A nanobody against phage tail tube protein, one variant at a time

The surface that this nanobody covered on its target, phage tail tube protein, was made of several β-strands and the loops beside them. The strands offered aliphatic and aromatic side chains mixed with polar ones, while the loops were rich in aspartate and glycine.

Target sequence: MSLPVEADFALIKLGDGATPTEVFAIACGLQDVNVNRTANSSDRFVRDCAKPGEVPTRKVRVNGKQLDITGSGLIDKTHIDTFEEALGTAKNYKVELYADDGTDAGDLIGTFAGPFVMTAANMAITREGGGTAEVTLANHGPWTWTPAG

Starting nanobody (VHH) sequence: QVQLVESGGALVQPGGSLRLSCAASGFTVYTYNMRWYRQAPGKEREWVAAIRALSGKTTYEDSVKGRFTISRDDARNTVYLQMNSLKPEDTAVYYCAAYNLLDADKRTSPDDLFHWGQGTQVTVSS

Co-folded model of the target and the binder:
Amino acid sequence: MSLPVEADFALIKLGDGATPTEVFAIACGLQDVNVNRTANSSDRFVRDCAKPGEVPTRKVRVNGKQLDITGSGLIDKTHIDTFEEALGTAKNYKVELYADDGTDAGDLIGTFAGPFVMTAANMAITREGGGTAEVTLANHGPWTWTPAG
Amino acid sequence: QVQLVESGGALVQPGGSLRLSCAASGFTVYTYNMRWYRQAPGKEREWVAAIRALSGKTTYEDSVKGRFTISRDDARNTVYLQMNSLKPEDTAVYYCAAYNLLDADKRTSPDDLFHWGQGTQVTVSS
Repeated sequence: MSLPVEADFALIKLGDGATPTEVFAIACGLQDVNVNRTANSSDRFVRDCAKPGEVPTRKVRVNGKQLDITGSGLIDKTHIDTFEEALGTAKNYKVELYADDGTDAGDLIGTFAGPFVMTAANMAITREGGGTAEVTLANHGPWTWTPAG
Repeated sequence: QVQLVESGGALVQPGGSLRLSCAASGFTVYTYNMRWYRQAPGKEREWVAAIRALSGKTTYEDSVKGRFTISRDDARNTVYLQMNSLKPEDTAVYYCAAYNLLDADKRTSPDDLFHWGQGTQVTVSS
């Protein structure tokens, strides 16, 4: 019995801001992707007016949602200037997740798309002129998830 | 320029062991996804083993799992395939292949995406 296919990598694509059609290009390839989705909330304890002698119960208000994407992987040295420009600036991104079972070039699982701010970019350049990077993206507004197929 | 040179292929008896080497130049094996493929006479080339760029996570085709081990020596810029408990069915030309993760959008065919070596012959005779 063969093992199930696992998600092995992601591609971060950065939009160029062009109108009317924005072009997205690979900025880096990630091997370790962490997608952290959080709903921030506050609590109130509310008494049922019909039952004033009973203990109040909790109500939760969702104040906001956030999406943080972190990962480490590969960056093309020709995109280092683009990464420096993007740090701290809201840009449109597509983050594509792929499965790779060692027999295929990779199958798309789905895409997160929307505006993000890159809040961290730690880079190291290899001897051969390629590079590694640790990247953090924080959403800047709504995002979409588009599953493949 | 990217080059891959396989070596270590030989004639061995069933149950024997053999280590193949793939020496790389023009790139570092640490930042490339590296794979072994094999092609038996009259058959299509098939994937055997892979080692991921950076992490070094390894994966294997089911028929070789537990018998073959792929490894990477970053200092020598070389990938190895240790083959144990060899069977006549393992007879093939073995190819080393490499690709850069950043070229993932070009994944229409392994032959279009990968850099290939010339191959090394492994023969397991009864």

All structures and effects described here were computed, not measured in the laboratory. Residues are numbered sequentially along each chain, without an antibody numbering scheme. Every substitution was in the binder, and each variant was compared with the template, meaning the best design up to that point.

R107S replaced a long, positively charged arginine in CDR3, the binder's third complementarity-determining region, with a small polar serine. Predicted binding was essentially unchanged. Neither the starting design nor this variant could be placed reliably on the target, so there were no trustworthy contacts to compare. The starting design remained the template.

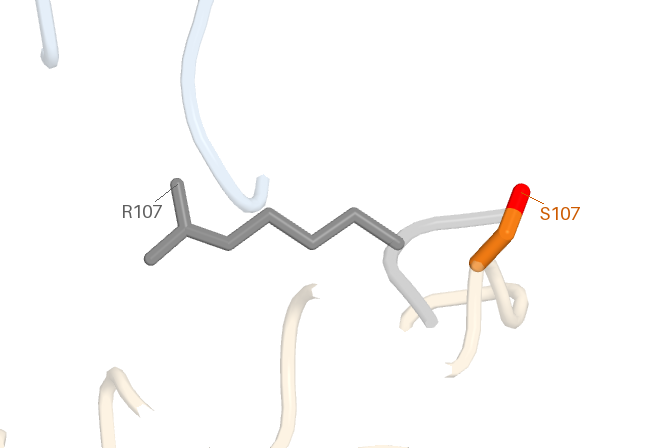
R107S is shown with the old binder laid onto the new pose and no target residue near enough to draw; in close-ups the old side chain is gray, the new one orange and target residues blue. In every panel, a dashed line is a polar contact in that particular model; the text counts only contacts that most of the models share.

L101F, also in CDR3, reduced predicted binding. Phenylalanine kept the position hydrophobic but exchanged a branched side chain for a larger, flat ring. The ring may have been harder to accommodate, although without a settled binding orientation this was only an inference.

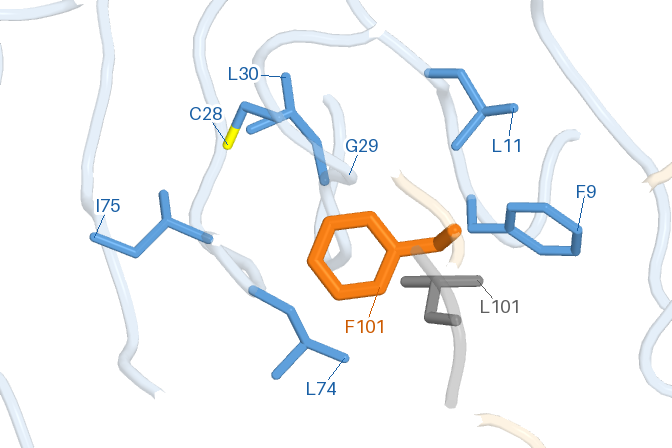
L101F is shown with target residues including Phe9, Gly29, Leu30 and Leu74.

With L54G in CDR2, predicted affinity fell. Glycine removes the side chain and frees the backbone, so lost hydrophobic surface or a floppier loop could have contributed. The modelled complexes were too uncertain to distinguish the two.

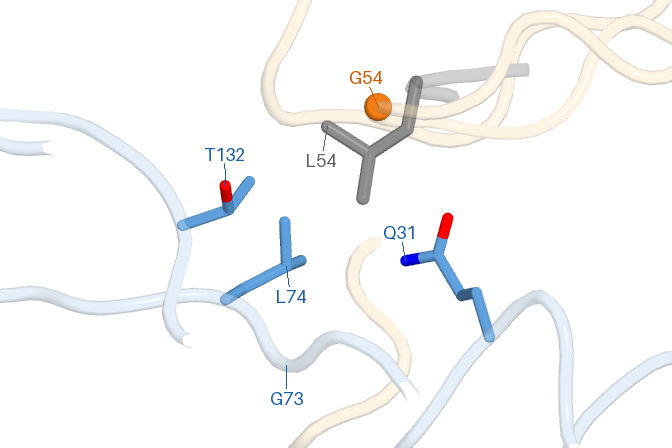
L54G is shown with target Gln31, Gly73, Leu74 and Thr132.

D105P gave weaker predicted binding than the template. It removed a negative charge from CDR3 and introduced proline, whose ring restricts the backbone. The binder still had no well-defined place on the target, so contacts did not explain the decline.

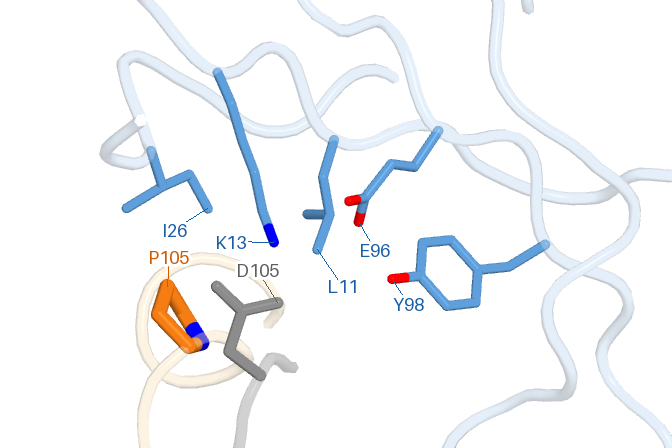
D105P is shown with target Leu11, Lys13, Ile26, Glu96 and Tyr98.

L54H was expected to reduce affinity. Unlike glycine, histidine preserved bulk at this CDR2 position, but as a polar ring. No dependable contacts were available, though the two results together suggested that the position favored leucine's hydrophobic character or its shape.

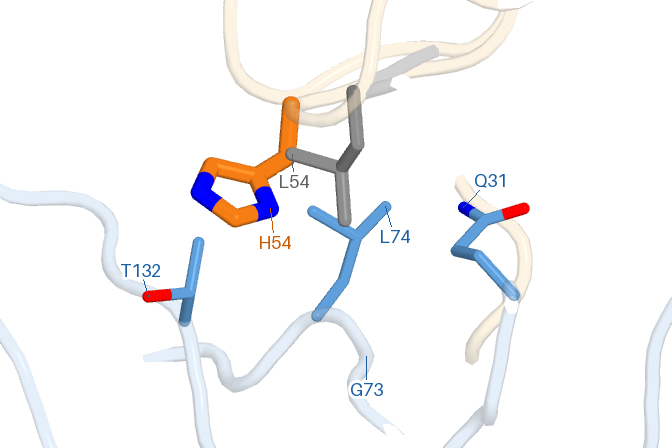
L54H is shown beside target Gln31, Gly73, Leu74 and Thr132.

The double substitution T28R/R107Y lowered predicted affinity. It put a long cationic side chain into CDR1 and replaced another in CDR3 with an aromatic ring. Neither change was tried alone and the binding geometry stayed unresolved, so the loss could not be assigned to either.

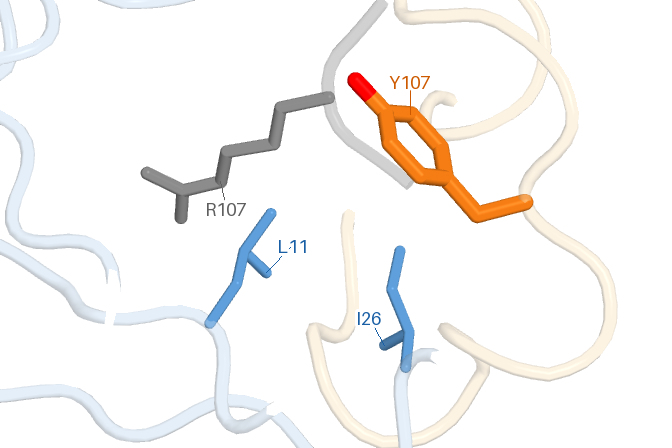
R107Y is shown with target Leu11 and Ile26, the old binder laid onto the new pose.

For A53L, predicted binding was weaker. Leucine needs considerably more room than alanine's methyl group, and this part of CDR2 may not have had it, although no reliable complex showed a clash. The template kept Ala53.

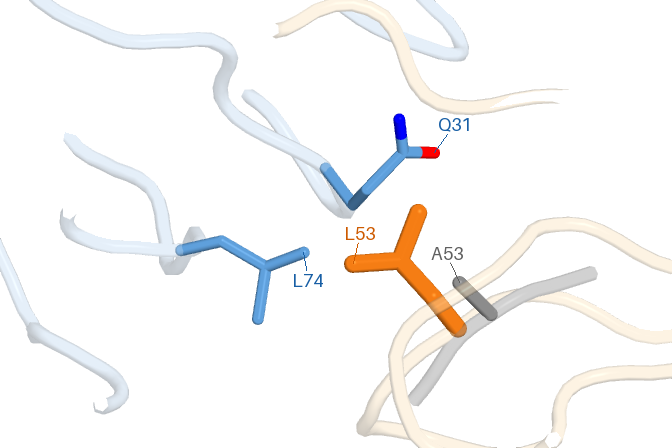
A53L is shown with target Gln31 and Leu74.

R107L reduced predicted binding. Serine had been tolerated at this CDR3 position, so loss of the positive charge alone was an unlikely explanation. A hydrophobic side chain may have suited the site less than a polar one, which would also fit the variant containing tyrosine, but there were no firm contacts to check this against.

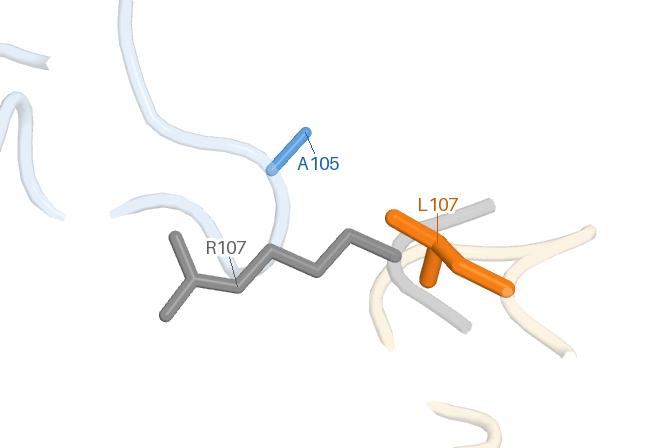
R107L is shown with target Ala105, the old binder laid onto the new pose.

When L54F/K57N was introduced into CDR2, predicted affinity fell. One substitution enlarged a hydrophobic side chain, and the other replaced a charged lysine with a shorter, neutral amide. Their effects could not be separated, and the binder's placement remained uncertain. The starting design was still the template.

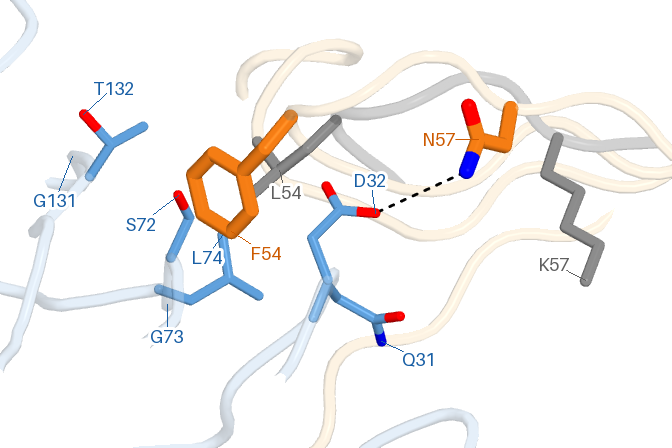
L54F/K57N is shown with target residues including Gln31, Asp32, Leu74 and Thr132.

L101I/D105P improved predicted binding greatly. Where the template had lacked a defined orientation, this variant settled onto the target's strands. Binder Ile101 lay against target Phe9, Gly29, Leu30 and Gln31, and binder Pro105 rested on target Leu11. Both CDR3 side chains thus brought nonpolar surface to a largely nonpolar patch.

Isoleucine is the same size as leucine but branches closer to the backbone, which alters its outline and the conformations it prefers. Together with a rigid, uncharged proline, it may have shaped the loop to fit this patch. Because D105P alone had been unfavorable, L101I evidently mattered when proline was present, but whether it would have sufficed alone was not tested. Both substitutions were carried forward in the new template.

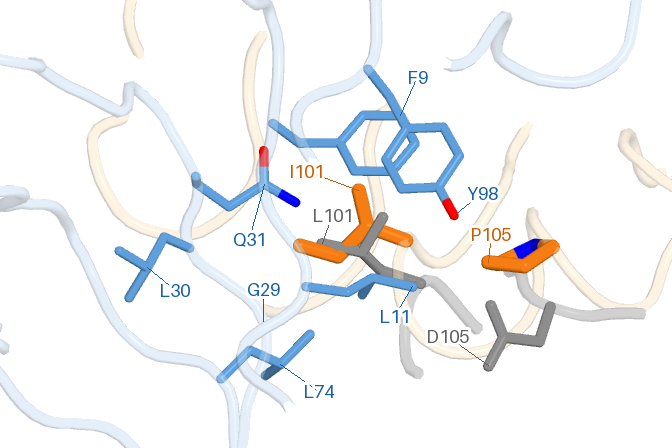
L101I/D105P is shown with target Phe9, Leu11, Gly29, Leu30, Gln31, Leu74 and Tyr98.

L54F/L113F made predicted binding much weaker. In the template, Leu54 of CDR2 touched target Gln31, Ser72, Leu74 and Thr132, while Leu113 of CDR3 met target Ala105. With phenylalanine at both positions, the binder could no longer be placed reliably. One or both rings may have been too bulky for a site that accommodated leucine. Every variant that altered position 54 had fared worse, which cast suspicion on L54F without clearing L113F.

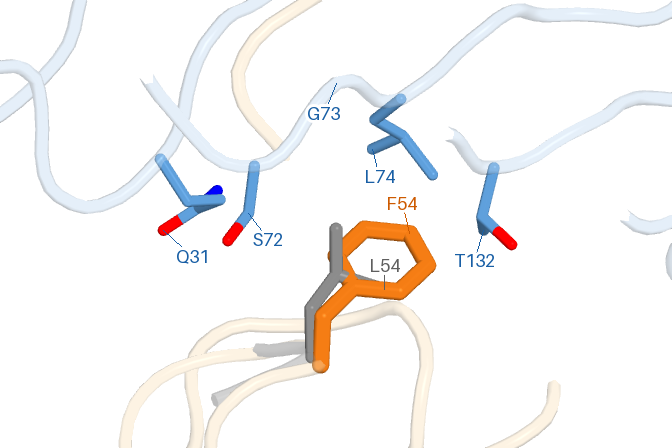
L54F is shown with target Gln31, Ser72, Gly73, Leu74 and Thr132, the variant laid onto the earlier design's pose.

With N33I in CDR1, predicted affinity fell sharply. Binder Asn33 had formed a hydrogen bond with target Gln31, and the variant lost its defined binding orientation. Isoleucine is of broadly similar size, but its side chain can neither donate nor accept a hydrogen bond. It probably left the glutamine's amide without a partner, a costly arrangement when a polar group is also screened from water.

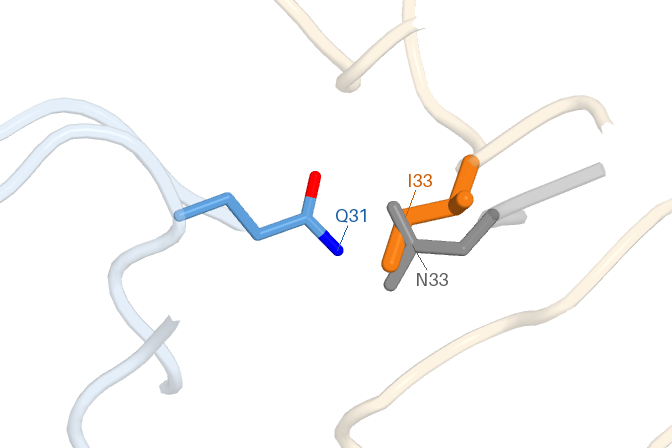
N33I is shown with target Gln31.

L102A was expected to reduce affinity by a large margin. Leu102 in CDR3 had rested against target Leu74 and Asp76, whereas the alanine variant gave no dependable complex. A methyl group cannot reach as far or bury as much surface as leucine. The likely cost was lost coverage of target Leu74, a hydrophobic side chain that CDR2 also contacted. The template retained Leu102.

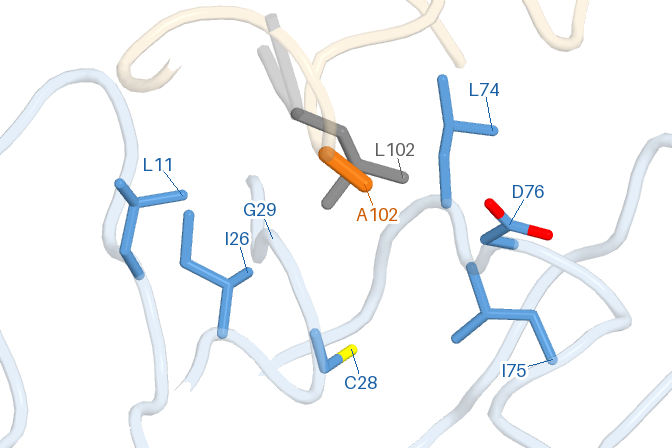
L102A is shown with target residues including Leu74, Ile75 and Asp76.

S55E, in CDR2, raised predicted affinity. The local contacts did not explain this: binder Ser55 had made a hydrogen bond to target Asp32, and Glu55 instead put a negative charge close to that aspartate, which would ordinarily be unfavorable.

New contacts did appear elsewhere. Binder Arg52 formed a salt bridge with target Asp100, binder Tyr99 came against target Phe9, and binder Ile101 extended its contacts to target Leu74. A small shift in how the nanobody sat may have gained more at these sites than it lost through repulsion. This variant became the template, adding Glu55 to Ile101 and Pro105.

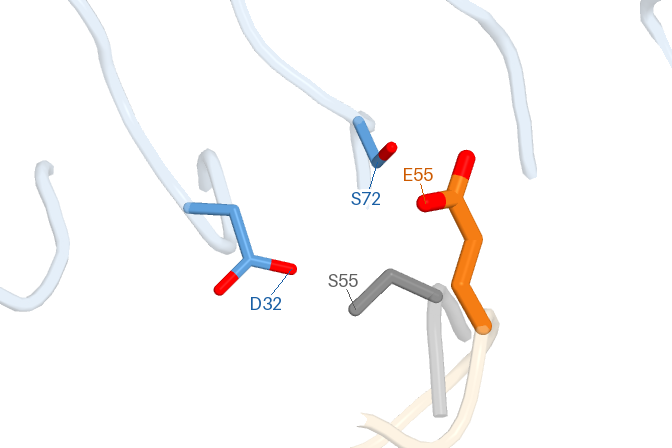
S55E is shown with target Asp32 and Ser72.

For R35S, predicted binding was greatly reduced. Arg35 in CDR1 had formed a salt bridge with target Asp100 and lain against target Gly102, both in an acidic loop. Serine has neither the charge nor the reach to do the same, and the variant had no settled position on the target. Although binder Arg52 also paired with Asp100 in the template, it apparently could not compensate, and Arg35 was kept.

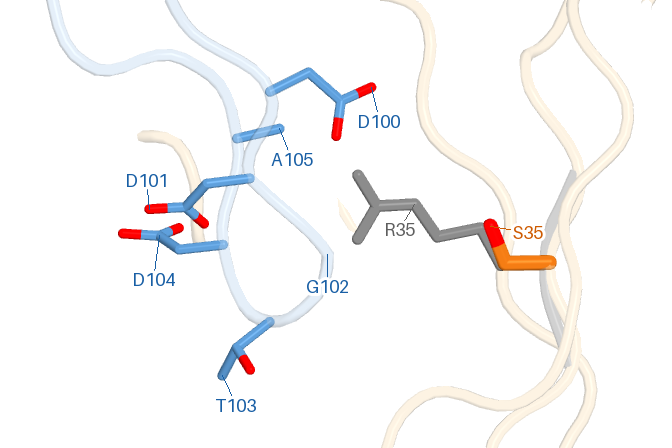
R35S is shown with the target stretch from Asp100 to Ala105, the variant laid onto the earlier design's pose.

F27S caused a steep fall in predicted affinity. Binder Phe27 had made no persistent contact with the target, yet the serine variant could not be docked with confidence, so lost direct contacts did not account for the result. In antibody domains, an aromatic residue at the start of CDR1 often tucks into the fold and supports the loop. Removing it may have disturbed nearby binder residues that did touch the target, such as Thr31 and Asn33.

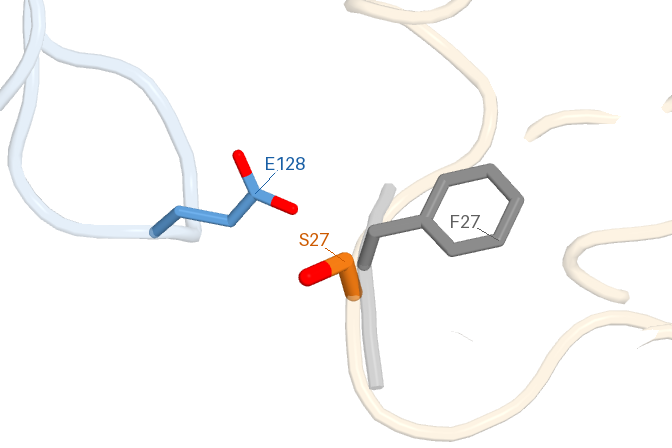
F27S is shown with target Glu128, the variant laid onto the earlier design's pose.

The best design overall was S55E/L101I/D105P. Its predicted binding was far stronger than that of the starting nanobody, and its interface was modelled with moderate confidence.

Final sequence: QVQLVESGGALVQPGGSLRLSCAASGFTVYTYNMRWYRQAPGKEREWVAAIRALEGKTTYEDSVKGRFTISRDDARNTVYLQMNSLKPEDTAVYYCAAYNILDAPKRTSPDDLFHWGQGTQVTVSS

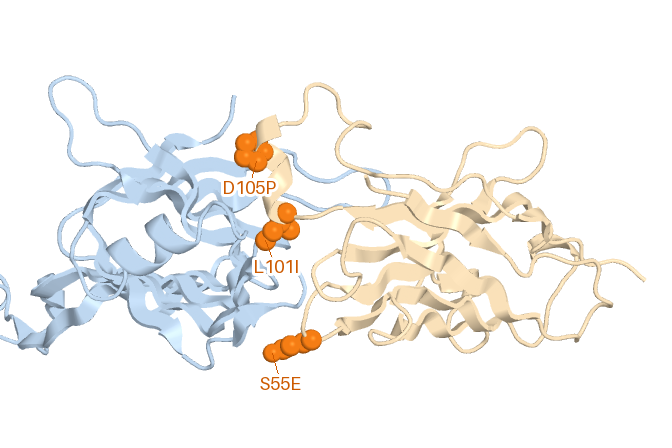
The whole final complex is shown with the target in pale blue, the binder in pale orange and the side chains that differ from the start as orange spheres.

On the target's strands, the predictions favored hydrophobic side chains of a particular size and shape. Binder Ile101 spanned the patch containing target Phe9 and Leu74, and binder Pro105 covered target Leu11, with the proline favored only alongside the isoleucine. Leucines at binder positions 54 and 102 also met target Leu74. Target Gln31 was best served by a hydrogen-bonding partner, binder Asn33, with a small alanine nearby at binder position 53.

On the acidic loop, the preferred design supplied positive charge and hydrogen bonds. Binder Arg35, Arg52 and Tyr99 converged on target Asp100, and of these Arg35 had the direct support of a substitution. Binder Arg107 formed salt bridges with target Asp104 and Asp107, although it was varied only before a defined complex emerged, so their importance remained untested. Glutamate was favored over serine at binder position 55, probably for indirect reasons.

The predictions argued against trimming binder Leu54, Leu102 or Arg35, enlarging Ala53, or making Asn33 hydrophobic. They also disfavored phenylalanine at position 101 and the paired substitutions that put it at 54 or 113. Behind the contact surface, they favored keeping the aromatic ring of binder Phe27, most likely as a support for CDR1.